Mutational analysis of a minibinder against ribosome-binding factor A

The target is ribosome-binding factor A from Bacteria division WOR-3.

Target sequence: MQYRERRVADAIRDIVADIILTKIADPGVGFVTVTRCSLSRDLRNATIYFSAMGDEEERQRSLAHLEHARGFIRHQLGLRLKMKFLPDIHFELDEILAQEQRIGKLLDELNPKPETEPQPGNEENN

Starting binder sequence: MSKREKAKRALIQFMIFLEILEGLPGSPTARKEAKKLKKKLEKALYYFANSDYDKVMEALYGNQ

Predicted structure:
Amino acid sequence: MQYRERRVADAIRDIVADIILTKIADPGVGFVTVTRCSLSRDLRNATIYFSAMGDEEERQRSLAHLEHARGFIRHQLGLRLKMKFLPDIHFELDEILAQEQRIGKLLDELNPKPETEPQPGNEENN
Amino acid sequence: MSKREKAKRALIQFMIFLEILEGLPGSPTARKEAKKLKKKLEKALYYFANSDYDKVMEALYGNQ
């Protein structure tokens, strides 16, 4: 049961990633990477998590453009995914990756990385 | 990976874990644990700011 939902979610992730790469010509989507898919227990809703390049404004623009194309993406998914019920598609930014980047930047501000990396002896100091 | 990068990665993961723990509803045990982890984080951030990366790791994973 849980294994079946995971297999379906993985198939949706892969198919949607391909649709975005090959069927979406909207430059406002930008450079996005589908990272995972979460499928509801009743199989009626699929959340597609993605990572987007850029600052927060650019990432929100990518989200808005993907949501605008949601109906088209769901239709294309339906052509390839043979399910009794095709789930509704929802897009979400992968906030774990953004959170890691934000915290990493704050730590770099607290203790800046040296401008020039030390010579090969730096590996020996690990 | 340098000692700085190891310490930075440990801090990132520790801070994310703490945010998740603080977001858990209705758990007095989780809130007590979060308070203890915040003290460890404060020490670790101090050591990171001073480039004392071995002490960062000790503050996060040690009994201190």

All structures and binding effects described here, however plausible, are computed predictions and have not been measured.

The first mutant, E5→Q/K8→Q/L45→F/S51→Q, has a negative predicted effect on binding. In the starting binder, K8 forms a salt bridge with target D108, and S51 hydrogen-bonds to target N111. Neutral glutamine cannot preserve that salt bridge, a possible cause, although the mutant yields no reliable pose to inspect.

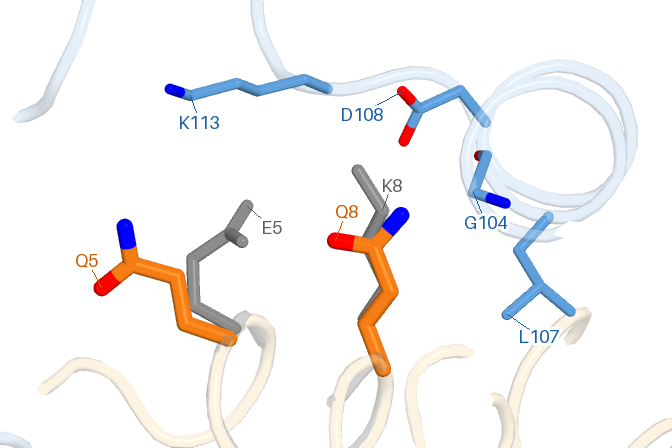
K8→Q and E5→Q near target G104, L107, D108 and K113, with old side chains gray, new ones orange and target residues blue. These views use one predicted model apiece and draw its polar contacts as dashes; the text goes by what most predictions agree on, which may be fewer bonds.

For E22→N/E33→L/F48→Y, the predicted effect is neutral. Tyrosine reproduces the phenylalanine's packing against target L107 and N111, and the hydrogen bond to N111 survives, being made by the backbone. Binder position 22 has no lasting contact, and L33 only grazes target L21.

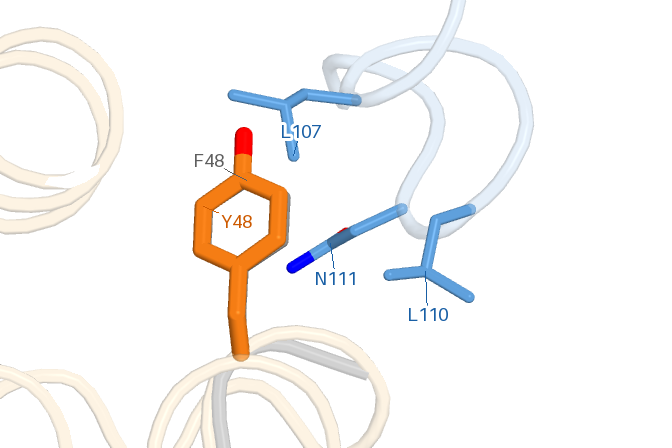
F48→Y beside target L107, L110 and N111.

E33→K/K38→A/A49→K is also predicted to be neutral. Binder K49 rests on target L110 as alanine did, K33 reaches target L21 without evident benefit, and position 38 stays out of the interface. Neither neutral mutant is kept.

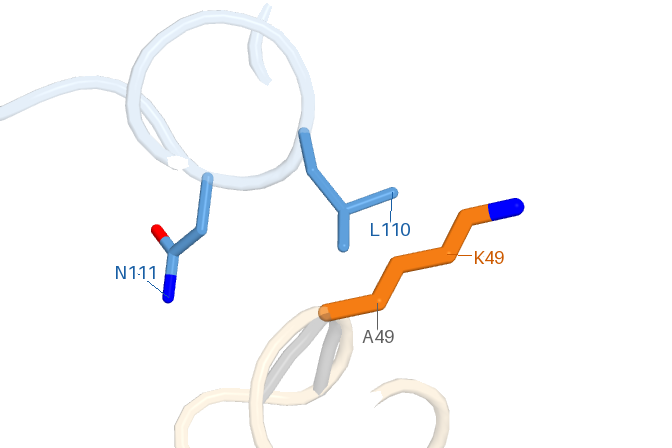
A49→K with target L110 and N111.

R4→K/K8→E/F48→Y/S51→G has a negative predicted effect and cannot be placed with confidence. Binder R4 and K8 both originally pair with target D108, so a glutamate at position 8 plausibly turns attraction into repulsion. Glycine also removes the serine side chain that bonded to target N111.

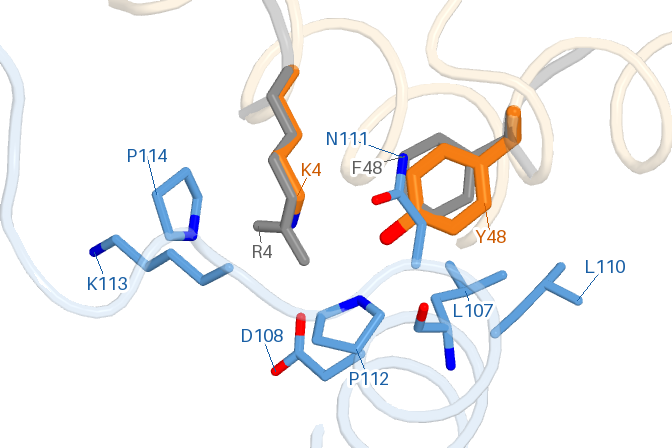
R4→K and F48→Y near target L107, D108, N111 and K113.

The predicted effect of M1→T/K8→S/I12→H is negative. Binder I12 originally lies against target E100, I103 and G104, where a polar ring may fit poorly, while serine gives up the charge of K8. Without a dependable pose, both explanations are tentative.

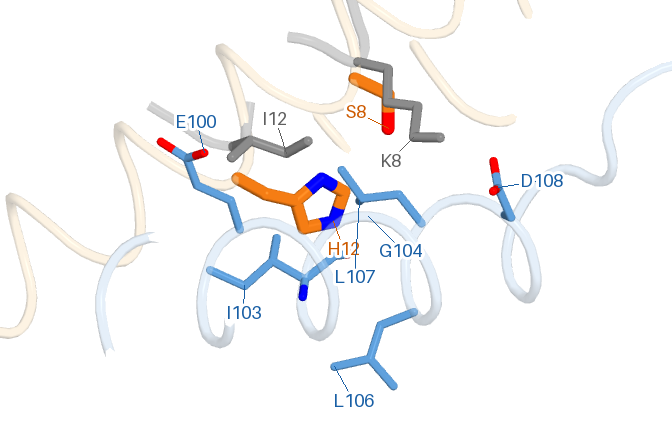
I12→H and K8→S facing target E100, I103, G104 and D108.

With K8→L/Q13→Y/A49→Y, the predicted effect is strongly negative, and the binding mode is uncertain. Leucine cannot pair with target D108, and the two tyrosines may crowd target E100 and L110.

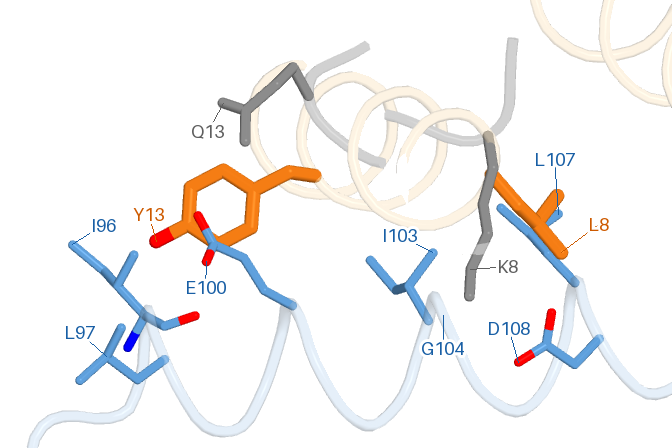
Q13→Y and K8→L near target E100, G104, L107 and D108.

R4→K/K8→E/L24→N gives a negative predicted effect, with no trustworthy pose. Binder L24 has no stable contact in the starting design, so suspicion falls on changing the two partners of target D108.

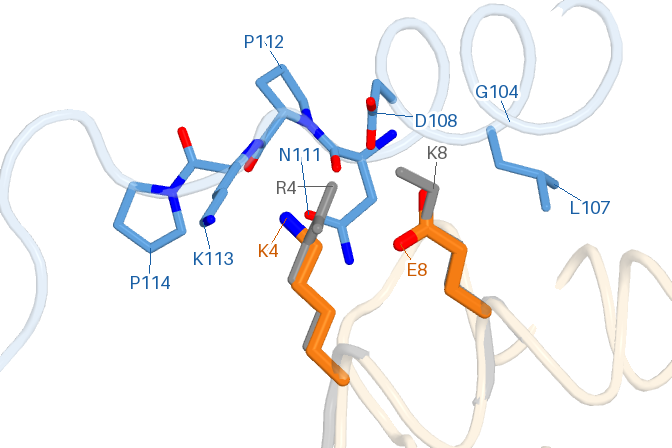
R4→K and K8→E around target D108, N111 and K113.

For E5→D/L11→W/A49→V, the prediction is negative. Binder L11 and A49 originally meet target L107 and L110, respectively. Tryptophan may be too bulky for the first of these contacts, but the modelled complex is too uncertain to confirm this. The starting sequence remains the best design so far.

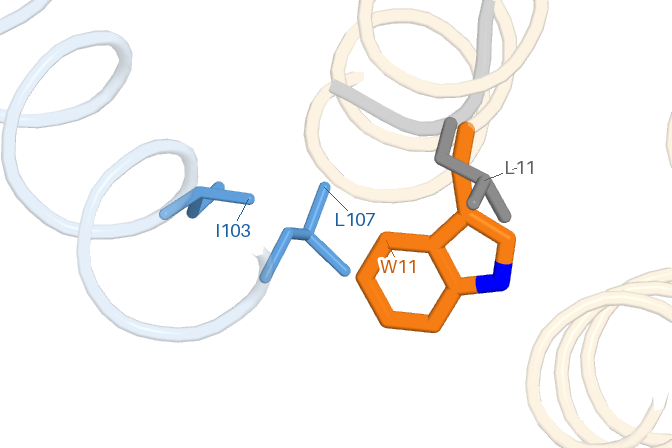
L11→W next to target I103 and L107.

K6→I/F14→R/F17→H/F48→Y has a positive predicted effect. Two phenylalanines without steady contacts give way to residues that engage the target's strand region: R14 lies against target F31, and H17 touches and hydrogen-bonds to target T33. Binder Q13 also gains hydrogen bonds to T33 and the F31 backbone. Since I6 makes no lasting contact and Y48 keeps the old ones, positions 14 and 17 are the likelier contributors, though neither is tested alone. This mutant becomes the best design so far.

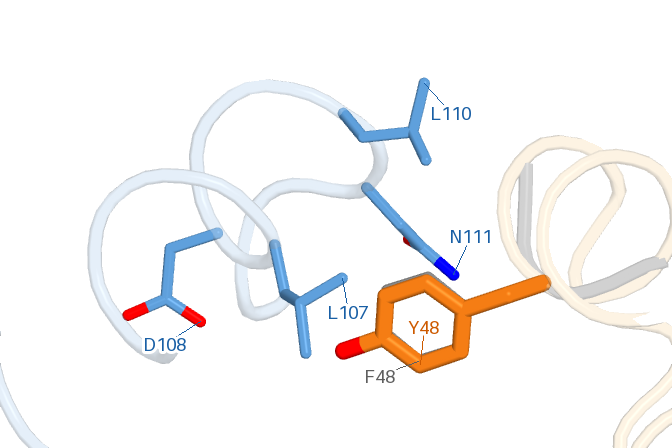
F48→Y among target L107, D108, L110 and N111.

On that background, the predicted effect of L24→N/E33→L/M57→F is strongly positive. Binder F57 packs against target F31, whereas methionine had no steady partner. L33 lies along target D14 and D18 instead of L21, and N24 makes only faint contact where leucine touched target D14 and A17. The pose shifts: binder I6 reaches target F31, and R9 meets target M53 and pairs with E58, while binder H17 releases target T33. The gain may come from this rearrangement as a whole, and all three mutations are carried forward.

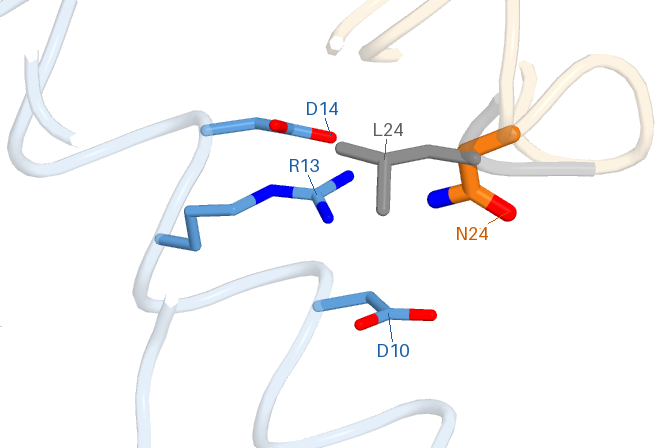
L24→N near target D10, R13 and D14.

Against the new best design so far, H17→E/A30→L/A49→V has a strongly negative predicted effect. Binder H17 previously rested on target A17, and A30 skimmed target D14. Added negative charge or bulk may be unwelcome beside this acidic stretch of helix, but no reliable pose emerges.

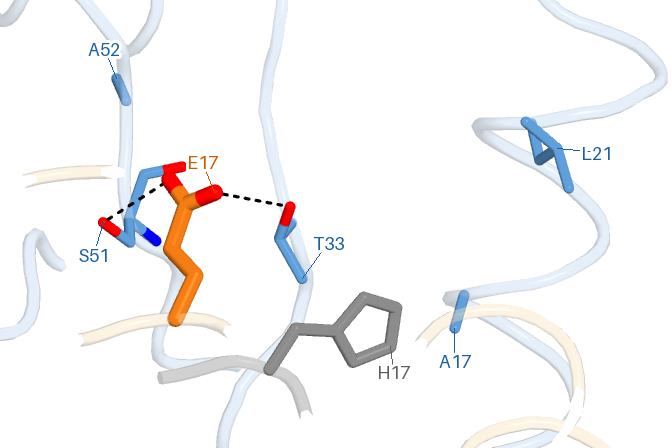
H17→E with target A17, L21 and T33.

R4→K/R9→K/I20→V is strongly negative in its predicted effect. K4 keeps a hydrogen bond to the backbone of target N111 but loses the salt bridge to D108 and the packing against K113. Binder K9 and V20 retain their predecessors' partners, which suggests that arginine's reach matters at position 4, although some packing is also lost elsewhere.

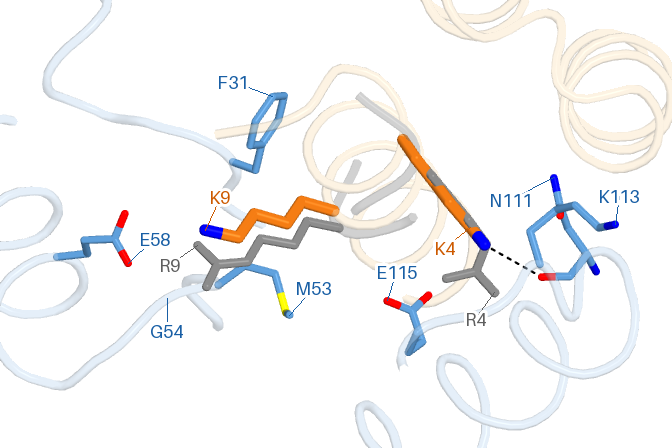
R4→K and R9→K with target F31, M53, E58, N111 and K113.

A large negative effect is predicted for E19→L/L21→Y/Y48→A/Y61→F. Leucine cannot maintain the salt bridge from binder E19 to target R102, and alanine lacks the ring that covered target L107 and N111. Either loss could matter, but the mutant's placement is unresolved.

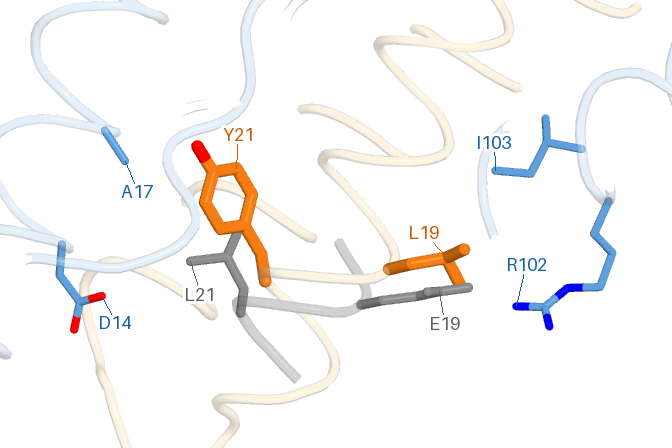
E19→L and L21→Y near target D14, A17, R102 and I103.

For K8→E/I20→Y/Y48→F, the predicted effect is strongly negative. Binder E8 now sits close to target D108, replacing a salt bridge with like charges. Y20 keeps contact with target T35 but not R13, and binder R9 loses its pairing with target E58. F48 preserves the tyrosine's contacts, making the other two mutations the more probable causes.

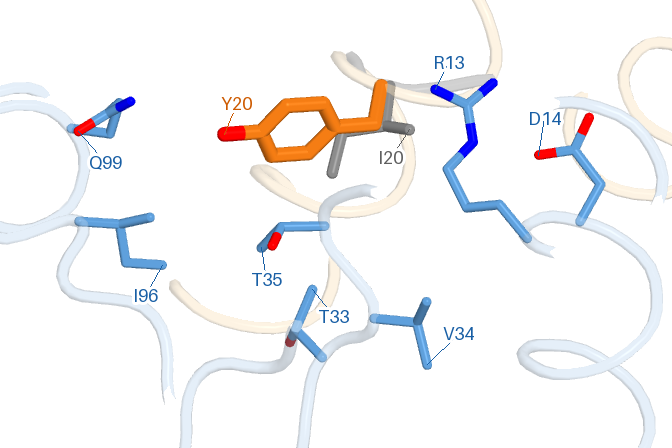
I20→Y beside target R13, D14 and T35.

R4→Y/I20→V/N24→D/L45→R carries a strongly negative predicted effect. Y4 packs along target N111 to P114 and hydrogen-bonds to D108, but the salt bridge is gone. Binder D24 pairs with target R13 while approaching the like-charged D10, and binder I16 loses target E100 and I103. The added contacts apparently do not offset these costs.

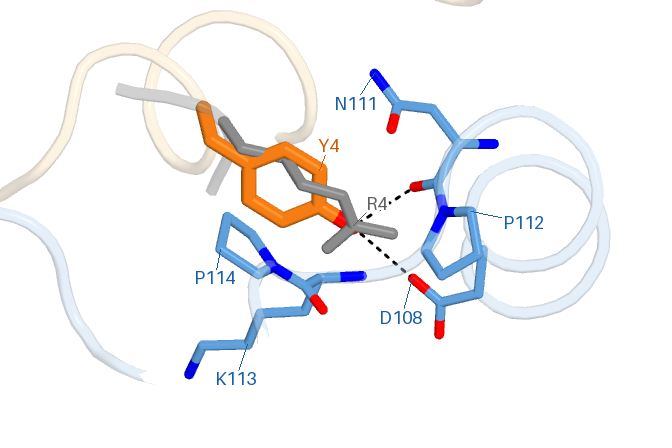
R4→Y with target D108 and N111 to P114.

The effect predicted for E5→R/R9→L/Q13→H is strongly negative. L9 still touches target M53 but cannot pair with E58. H13 keeps hydrogen bonding to target T33, yet loses glutamine's bonds to the T33 backbone and E100, and binder R14 lets go of the target V32 backbone. A weakened polar network is a reasonable explanation.

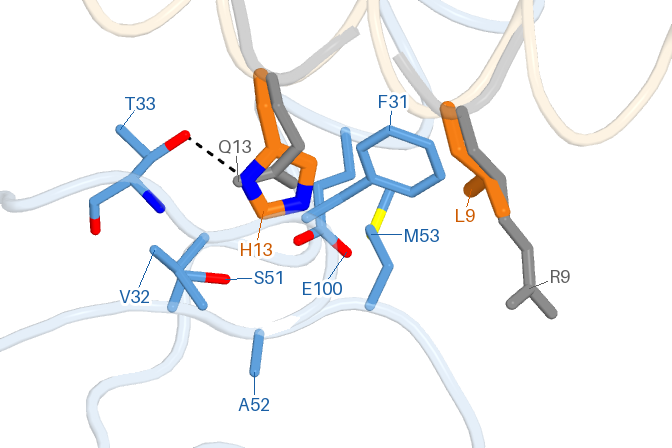
Q13→H and R9→L among target F31, T33, M53 and E100.

The best design overall is K6→I/F14→R/F17→H/L24→N/E33→L/F48→Y/M57→F, which has a confidently modelled interface and is predicted to bind far better than the starting design.

Final binder sequence: MSKREIAKRALIQRMIHLEILEGNPGSPTARKLAKKLKKKLEKALYYYANSDYDKVFEALYGNQ

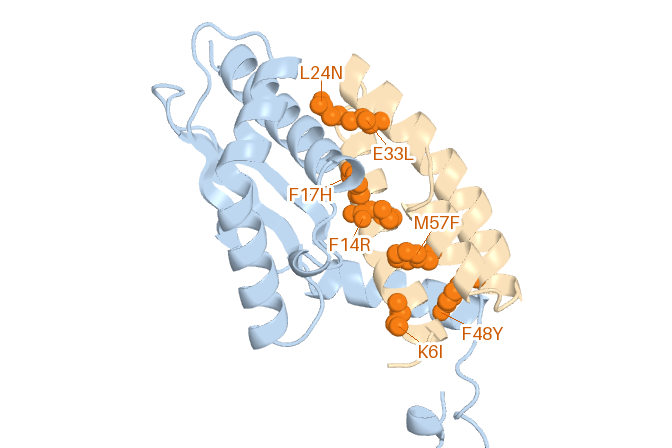
The final complex, with the target pale blue, the binder pale orange and the mutated side chains as orange spheres.

The predictions favor a binder that holds the target helix around L107 while also covering the surface around target F31 and T33. On the helix, they favor binder R4 and K8 beside target D108, an acidic residue at 19 for target R102, and hydrophobic side chains at 11, 12, 15 and 16 against target I103 and L107. Either phenylalanine or tyrosine serves at binder position 48. On the second surface, they favor a basic residue at 9 for target E58, glutamine at 13 and arginine at 14 to hydrogen-bond with the target strand, and nonpolar residues at 6 and 57 around target F31.

They disfavor replacing binder R4 or K8, even with lysine in place of arginine, and placing acidic side chains near the target's aspartates. Mutants that enlarge binder L11, replace I20 or remove the ring at 48 also fare poorly. Because every mutant combines several mutations, these preferences for individual positions remain inferences.